# Mutating a minibinder against a Streptomyces replication initiation protein

The target is a replication initiation protein from Streptomyces, possibly just one domain of it.

Target sequence: MSTTTEPIAEETEQVVRPFAAFLQEQSGGQLHDELSTRLHELIEAVRETGKAGAIALKIDVKPIAGTDGRTVTVTDTVTSKVPKTERPKSIFFVDDTGNLSRTDPRQPVITGLREVESAPAPTQPRSAK

Starting binder: SDDEIDELLRLLLEAADEALLDLLSSGDFDGDVTIEIVIVFSPRGGGGFAVAAVAPIIRRRRS

Backbone model:
């Protein structure tokens, strides 16, 4: 009787296994991929910004009417709060039509330089005469 | 690192799986059920982070 003990006791019945596989099957594997990508993004953002962040997985289970609870739909939603680095400010000018512009449309074009007439600073030392 | 991401993913999915199994075993389907798992990450000195896994939140809508 050298037959090995049947591994049936090994665990088909006591195993609470299906659920890692179940959620990996959700949305054809898209849930797993989305979580992996978002976790990576979130962790990097927390490290880079020094600010806290969060990720949430929401699973909605709804019984299908008329099935006595034996059939359900399962829906997944992933949301996250990813901290952001504060971007530098940009200065825009508003022209007469209300459009934004990076350059002042009323600024005269001067040869290469806008000479700083602010040079008339009253503090210009007499030494500069 | 990739290892950190894999560990976090496993933690998240295991928490969701456990809550879902608990629900399915109870047979409590006379209404909609929502399971929500939230993980919060806090920064740590030296470029690290800390993780607080929140126990699954189960909401039932029956009415």
């Amino acid at each position: 009787m050298s037959t090995t003990t049947e591994p049936i006791a090994e665990e088909t019945e006591q195993v609470v296994r299906p659920f890692a596989a179940f959620l990996q099957e959700q949305s054809g594997g898209q849930l797993h991929d989305e979580l992996s990508t978002r976790l990576h993004e979130l962790i990097e953002a927390v490290r880079e910004t020094g600010k806290a962040g969060a990720i949430a997985l929401k699973i909605d289970v709804k019984p299908i009417a008329g099935t006595d609870g034996r059939t359900v739909t399962v829906t997944d939603t992933v949301t996250s709060k990813v901290p952001k680095t504060e971007r530098p400010k940009s200065i825009f000018f508003v022209d007469d039509t209300g459009n934004l512009s990076r350059t002042d449309p009323r600024q005269p074009v001067i040869t290469g330089l806008r000479e700083v007439e602010s040079a008339p600073a009253p503090t210009q030392p007499r030494s500069a005469k | 690192s990739d290892d950190e991401i894999d560990e976090l993913l496993r933690l998240l999915l295991e928490a969701a799986d456990e809550a879902l199994l608990d629900l399915l075993s109870s047979g409590d389907f006379d209404g909609d059920v929502t399971i929500e798992i939230v993980i919060v990450f806090s920064p740590r000195g030296g470029g690290g982070f800390a993780v607080a896994a929140v126990a699954p939140i189960i909401r039932r809508r029956r009415s």

Every structure and outcome here comes from computational prediction rather than measurement.

## Step 1: L23→M/P43→T

Here is the call for L23→M/P43→T: predicted binding is sharply down. Binder L23 rests against target V61, a contact methionine fails to hold. Binder P43, on the first strand, nestles among target V46, G50, K51 and A52, while threonine reaches only V46 and G50. Either loss could be responsible, and the starting design remains the incumbent.

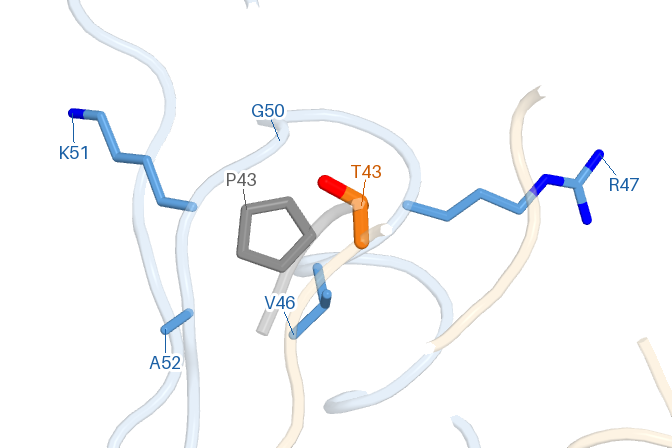
Binder P43→T beside target V46, G50, K51 and A52, with the old side chain gray, the new one orange and target residues blue. Only one of the repeated predictions is pictured each time, with dashes for its possible hydrogen bonds; the text follows the consensus of the predictions, so the two can differ.

## Step 2: E4→A/F29→L

The predicted interaction between the target and the E4→A/F29→L variant suffers. Neither residue at binder position 4 engages the target consistently. In the binder's loop, F29 lies across target V61, P63 and V72, which the smaller leucine only grazes. Binder I5 and L9 also lose some helix contacts, so the damage is hard to localize. Both mutations are dropped.

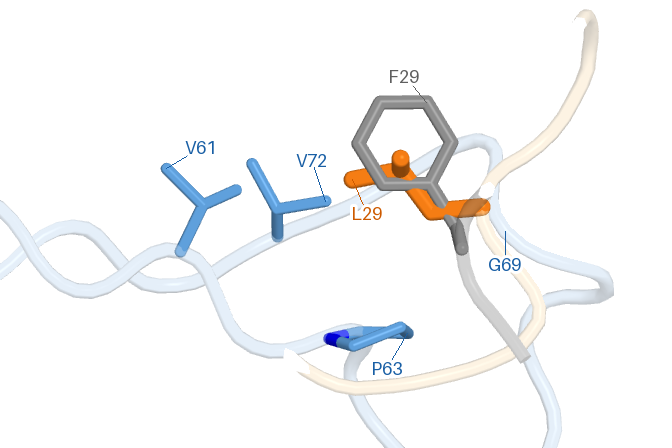
Binder F29→L with target V61, P63, G69 and V72.

## Step 3: F29→L/I39→V

Swapping in F29→L/I39→V is predicted to give a stronger binder of the target. This time binder L29 settles against target V61, though it covers less than phenylalanine did. Binder V39 keeps isoleucine's backbone hydrogen bond to target I55, and both are β-branched residues well suited to a strand. The contacts don't explain the gain, and F29→L has now gone both ways with different partners. This variant becomes the incumbent.

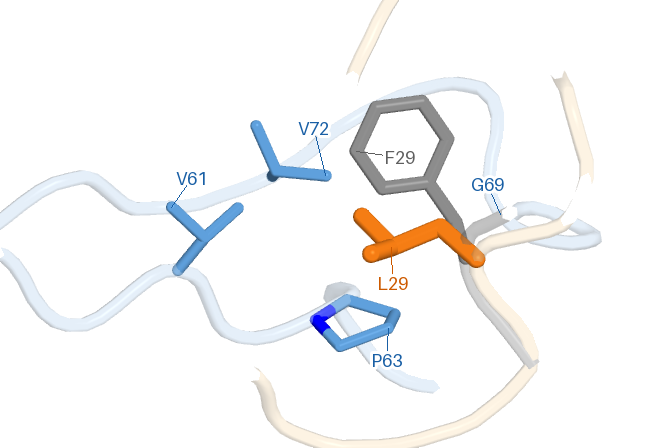
Binder F29→L near target V61, P63, G69 and V72.

## Step 4: D17→F/P43→D

Once D17→F/P43→D is in the sequence, affinity is expected to be much lower. From the binder's helix, D17 hydrogen-bonds to the backbone of target A21, F22 and L23. Phenylalanine finds target P18, F19 and F22, but its ring cannot make those bonds. Aspartate at binder position 43 retains only target G50, and plausibly dislikes the nonpolar neighborhood of V46 and A52. The incumbent stays.

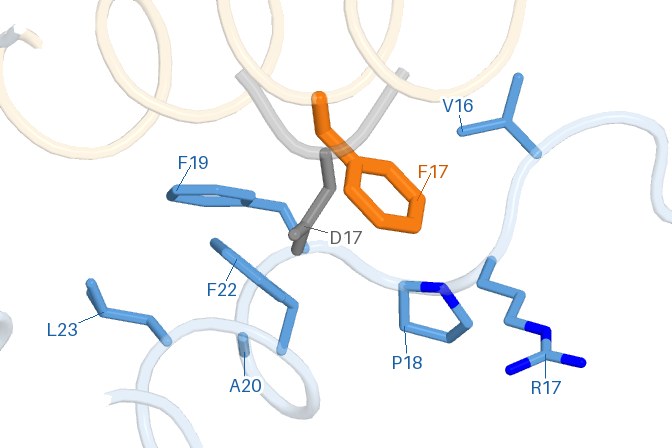
Binder D17→F beside target P18, F19, F22 and L23.

## Step 5: D17→A/I37→A

Following D17→A/I37→A, this binder is predicted to bind far more weakly. Binder A17 gives up aspartate's hydrogen bonds and merely brushes target F19. Binder A37 preserves the backbone bond to target L57, which needs no particular side chain. That makes position 17 the more visible loss, although the mutations aren't tested separately. Neither is kept.

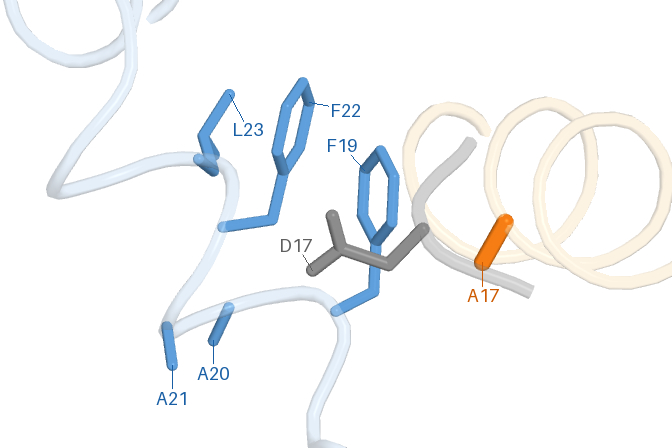
Binder D17→A with target F19, A21, F22 and L23.

## Step 6: L21→W/P43→W

The call for L21→W/P43→W is that modelled binding is far down. Binder L21 lies against target R17 and F19, whereas tryptophan finds no lasting partner. At binder position 43, tryptophan leaves proline's niche and leans on target R47 instead, and binder G47 loses its backbone hydrogen bond to that arginine. The large rings seem a poor fit, and the incumbent stands.

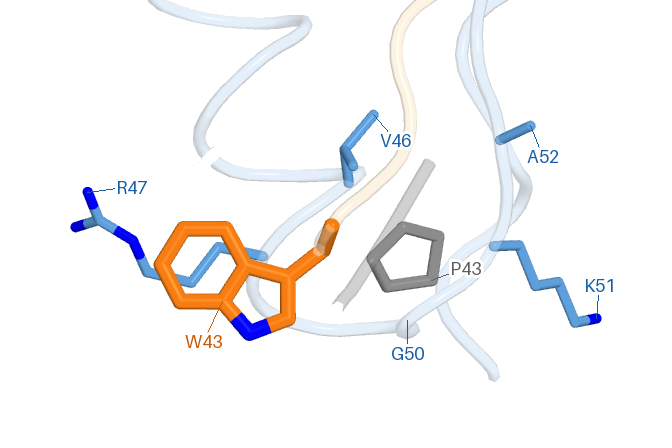
Binder P43→W with target V46, R47, G50, K51 and A52.

## Step 7: I37→A/S42→T

The target's computed interaction with the I37→A/S42→T variant suffers. Binder A37 again keeps its backbone bond to target L57, and binder position 42 is marginal either way, skimming target A52. Further off, binder L9, L13 and L24 lose target S36, Q24 and F19 respectively, while binder E4 gains a salt bridge to target R47. The helix may have shifted, but the local contacts offer no clear cause. The pair is discarded.

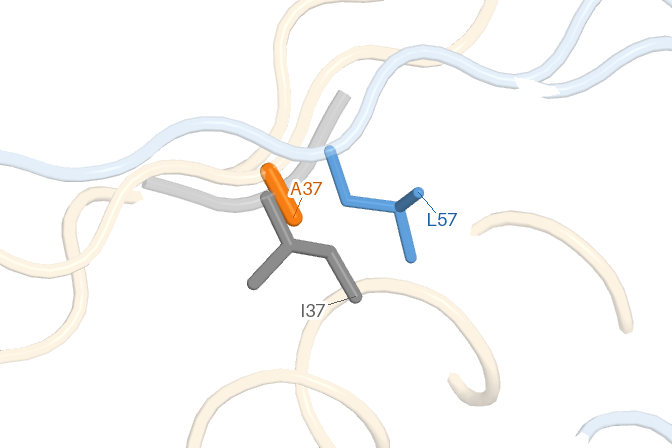
Binder I37→A next to target L57.

## Step 8: L8→Y/P43→A

Swapping in L8→Y/P43→A leaves a much weaker binder, by prediction. The variant cannot be placed reliably on the target, so there are no new contacts to read. In the incumbent, binder L8 just reaches target L39, where tyrosine might be too bulky. Alanine also removes the proline ring beside target V46 and A52. The incumbent is unchanged.

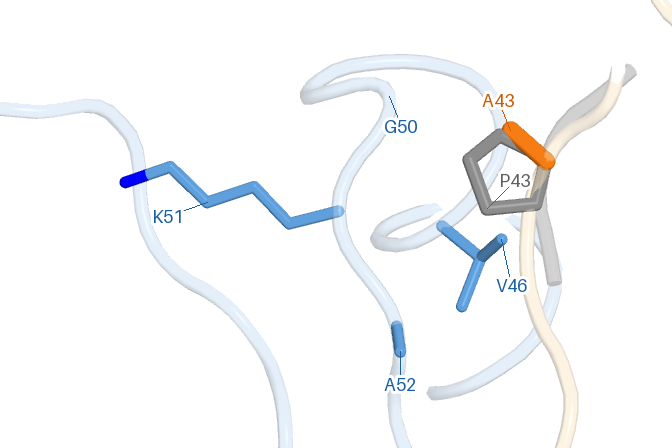
Binder P43→A with target V46, G50, K51 and A52.

## Step 9: V33→L/F49→A

With V33→L/F49→A in the sequence, predicted affinity is much lower. Binder L33 keeps the backbone bond to target V61 and adds side-chain contact with it. On the binder's second strand, F49 covers target I43 and R47, while alanine touches only V46. Losing that broad aromatic surface is a plausible cause, though binder L9 and L13 shed contacts too. Neither mutation goes forward.

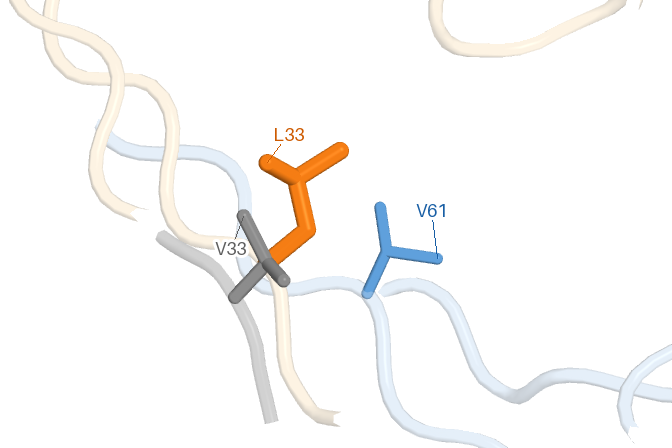
Binder V33→L against target V61.

## Step 10: S1→D/L23→R

After S1→D/L23→R, the binder is expected to hold the target far more weakly. Binder S1 has only a glancing contact with target R47, and aspartate forms no stable pairing there. Arginine at binder position 23 loses target V61, as methionine did, suggesting that leucine's compact, branched shape suits this spot. Binder L9 also slips off target H32, L35 and S36. The incumbent holds.

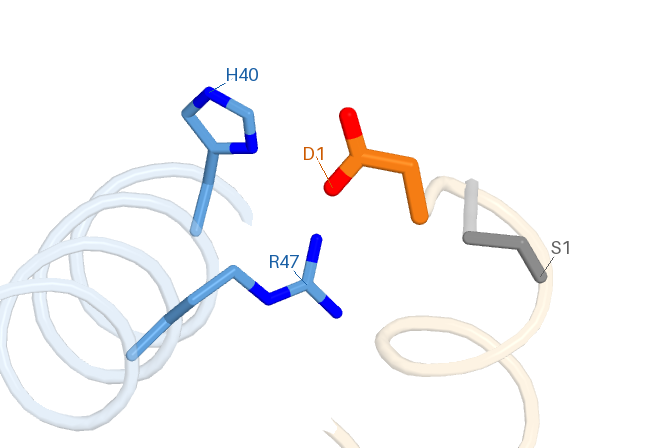
Binder S1→D near target H40 and R47.

## Step 11: L9→F/L13→E

Here is the prediction for L9→F/L13→E: binding is down. Binder F9 keeps target H32 and L35 but trades S36 and L39 for target L23. Binder L13 sits among target L23, Q24, L31 and L35, and glutamate abandons them for A20. A carboxylate is probably unwelcome in that leucine-rich patch, although both mutations disturb the helix contacts. Both are dropped.

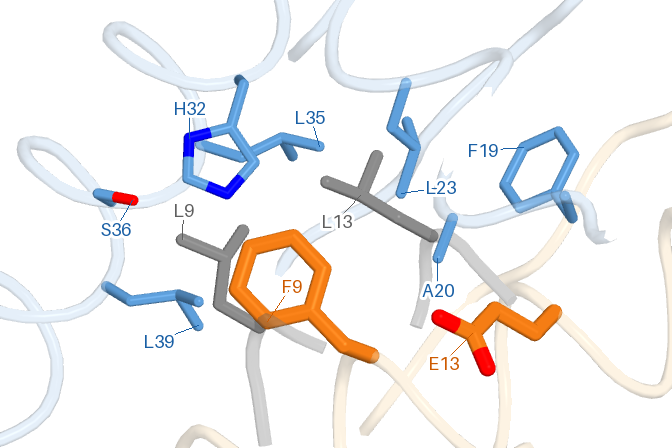
Binder L9→F/L13→E with target A20, L23, H32, L35, S36 and L39.

## Step 12: D2→Y/L20→V

In the model, the interaction between the target and the D2→Y/L20→V variant suffers. Binder D2 is only faintly in touch with target H40, and tyrosine adds nothing steady. Binder L20 reaches target F19, but valine, shorter and less comfortable in a helix, does not. Binder L9 again loses most of its partners, hinting at a reseated helix. The incumbent stays.

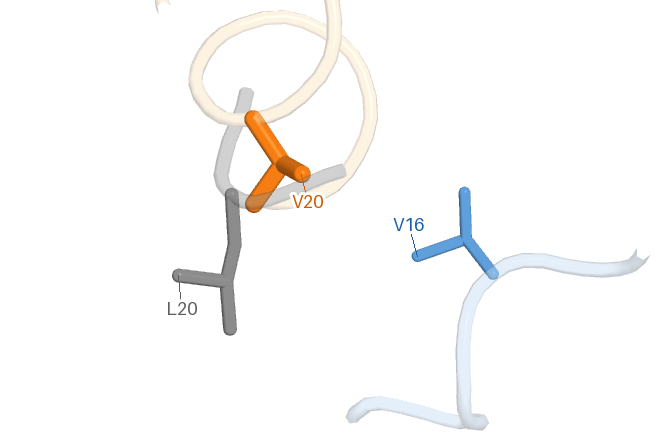
Binder L20→V near target V16, with the old binder superimposed on the new pose.

## Step 13: I37→Q/F41→M

Swapping in I37→Q/F41→M is predicted to make a far weaker binder, with no trustworthy docked arrangement. In the incumbent, binder I37 and F41 bond through their backbones to target L57 and G53, and the F41 ring meets target L39, L42 and I43. A polar glutamine or a flexible methionine could unsettle this strand, but there is no telling which. Neither is kept.

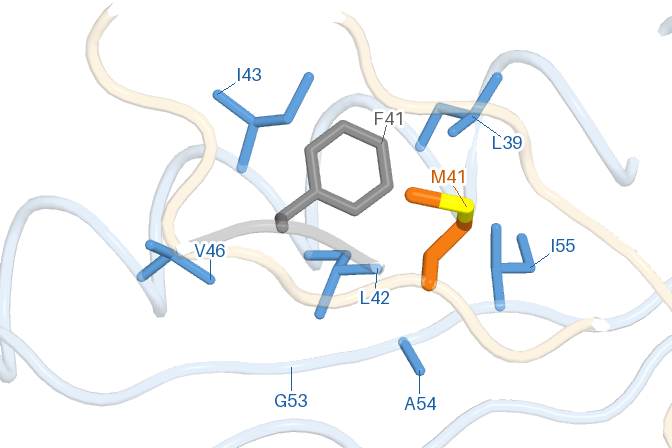
Binder F41→M near target L39, L42, I43 and G53, with the variant overlaid on the earlier design's pose.

## Step 14: E4→N/E36→D

Once E4→N/E36→D is in place, computed affinity is lower. Binder position 4 swaps a fleeting approach to target R47 for contact with I43. Binder E36 lies along target K58, which the shorter aspartate scarcely reaches. Both mutations may weaken attraction to positive target residues, though neither glutamate forms a steady salt bridge in the incumbent, which is retained.

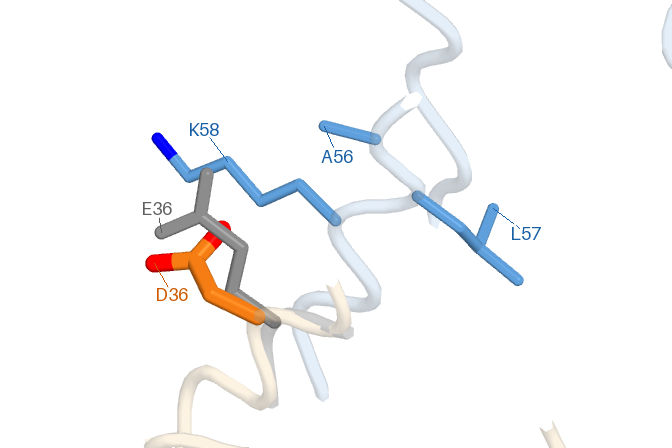
Binder E36→D beside target A56, L57 and K58.

## Step 15: L9→R/F41→L

Following L9→R/F41→L, this binder is predicted to bind more strongly. Binder R9 still lies against target H32 and L35, and now hydrogen-bonds to H32 and S36. Arginine's hydrocarbon stem and polar tip plausibly suit this mixed surface better than leucine or phenylalanine.

Binder L41 gives up target L39 but keeps L42, I43 and the backbone bond to G53. Meanwhile binder E4 gains a salt bridge to target R47, and binder L8 takes up contact with target I43 as binder I5 leaves it. The credit belongs to the pair, and this variant is the new incumbent.

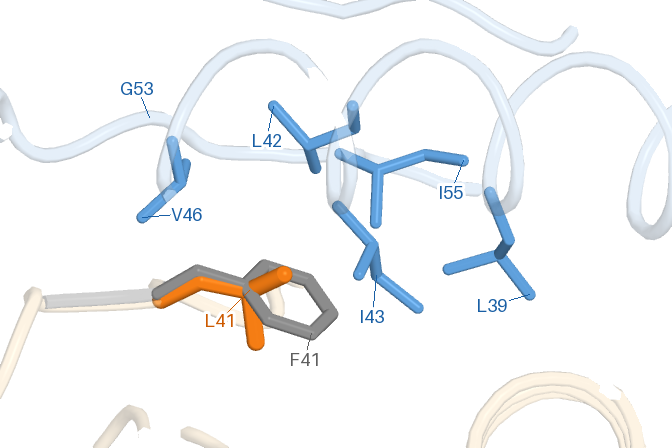
Binder F41→L with target L39, L42, I43 and G53.

## Step 16: I5→V/R59→E

The call for I5→V/R59→E is that predicted binding is essentially flat. Binder V5 keeps isoleucine's contacts with target S36 and H40 and adds L39. Binder position 59, on the third strand, has no regular target partner with either charge. Both mutations look tolerated, but without a gain the incumbent stays.

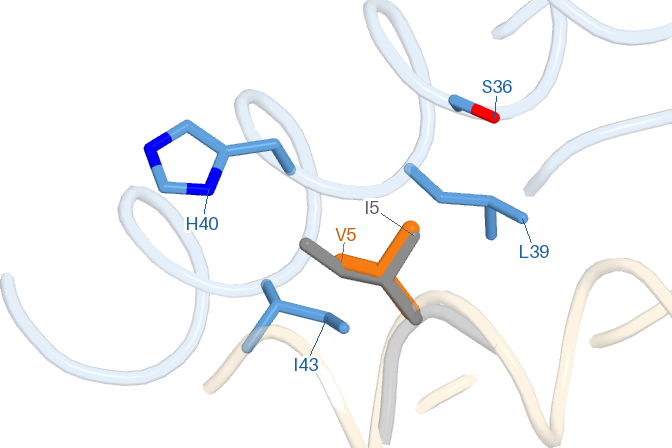
Binder I5→V with target S36, L39, H40 and I43.

## Step 17: D17→M/P43→A

The predicted interaction of the target with the D17→M/P43→A variant suffers. In this incumbent, binder D17 touches target F22 and L23 without its earlier hydrogen bonds, and methionine shifts to F19, A20 and L23. Binder A43 keeps only target G50. Every replacement for P43 has accompanied a decline, suggesting that proline's shape or rigidity matters, though it is never mutated alone. The pair is dropped.

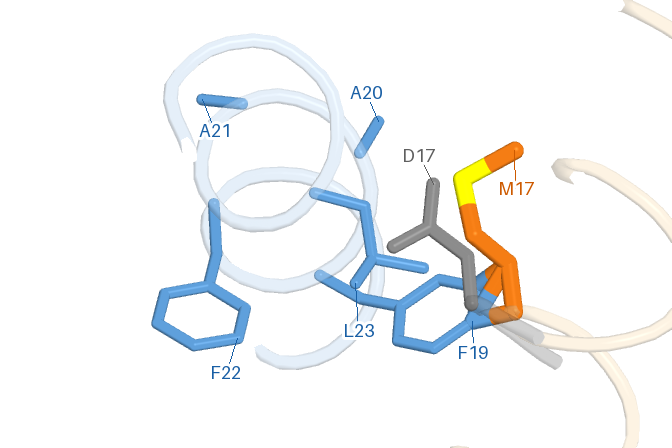
Binder D17→M beside target F19, A20, F22 and L23.

## Step 18: D28→P/I37→A

Swapping in D28→P/I37→A is expected to leave about an equally good binder. In the loop, binder D28 hovers near target D68 and R70, whereas proline rests on G69 and R70, and binder L29 gains a backbone bond to target G69. Binder A37 still pairs with target L57. Either the loop offsets a cost of alanine, or I37→A costs little and its earlier partners did the harm. The incumbent remains.

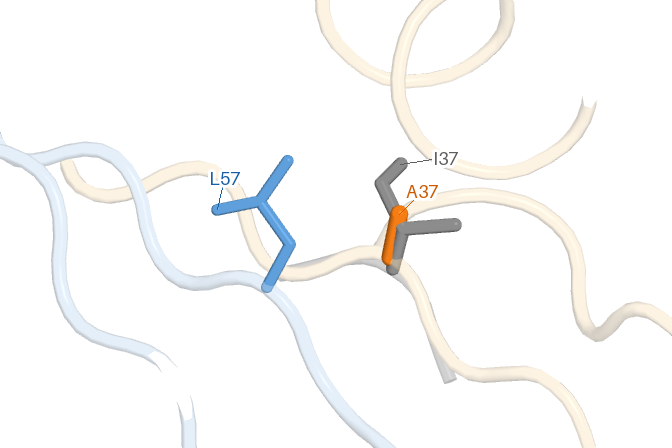
Binder I37→A alongside target L57.

## Step 19: D32→L/I35→W

With D32→L/I35→W in the sequence, predicted affinity is much lower. Binder L32 keeps target K62 and adds D60, but removes a negative charge beside the lysine. Binder W35 retains the backbone bond to target I59 and adds side-chain contact with F19, L57 and I59. However, binder I5 loses target S36 and H40, and binder R9 loses its hydrogen bond to target H32. The bulky ring may be levering the helix away. Neither mutation is kept.

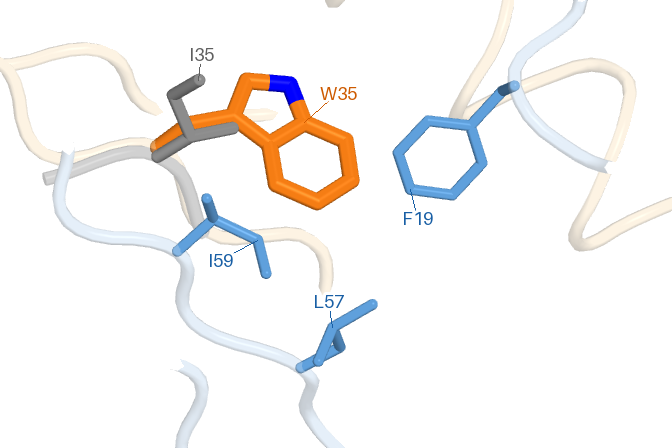
Binder I35→W with target F19, L57 and I59.

## What this target wants from a binder

The best design is the step 15 incumbent, carrying L9→R/F29→L/I39→V/F41→L, and it is predicted to bind far better than the start, with a confidently modelled interface.

Final binder: SDDEIDELRRLLLEAADEALLDLLSSGDLDGDVTIEIVVVLSPRGGGGFAVAAVAPIIRRRRS

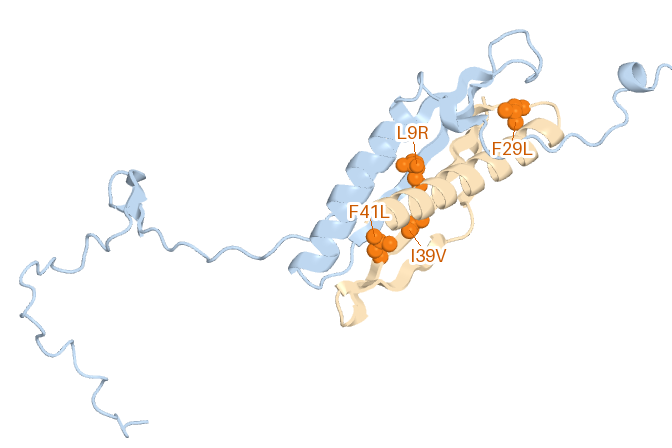
The whole final complex, with the target pale blue, the binder pale orange and side chains that differ from the start as orange spheres.

The predictions favor a strand paired with the target's own: binder V33, I35, I37, V39 and L41 make backbone hydrogen bonds to target V61, I59, L57, I55 and G53. Medium-sized aliphatic side chains suit these positions. Beyond them, the models prefer binder P43 in the niche around target V46 and A52, and aromatic F49 over target I43 and R47.

The binder's helix supplies a hydrophobic face, with L8 on target L39 and I43, L12 on target I55 and L57, and L13 on target L23, L31 and L35. Binder L23 and loop residue L29 cover target V61. The favored polar residues are binder R9 at target H32 and S36, binder E4 opposite target R47, and binder D17 beside target F22 and L23.

The predictions argue against replacing binder P43, D17 or L23, shrinking F49, putting charge at position 13, or introducing tryptophan at 35 or 43. Extra contacts at a mutated residue can accompany losses elsewhere, so check the whole interface. Since every mutation is tested with a partner, these preferences for individual positions remain inferences.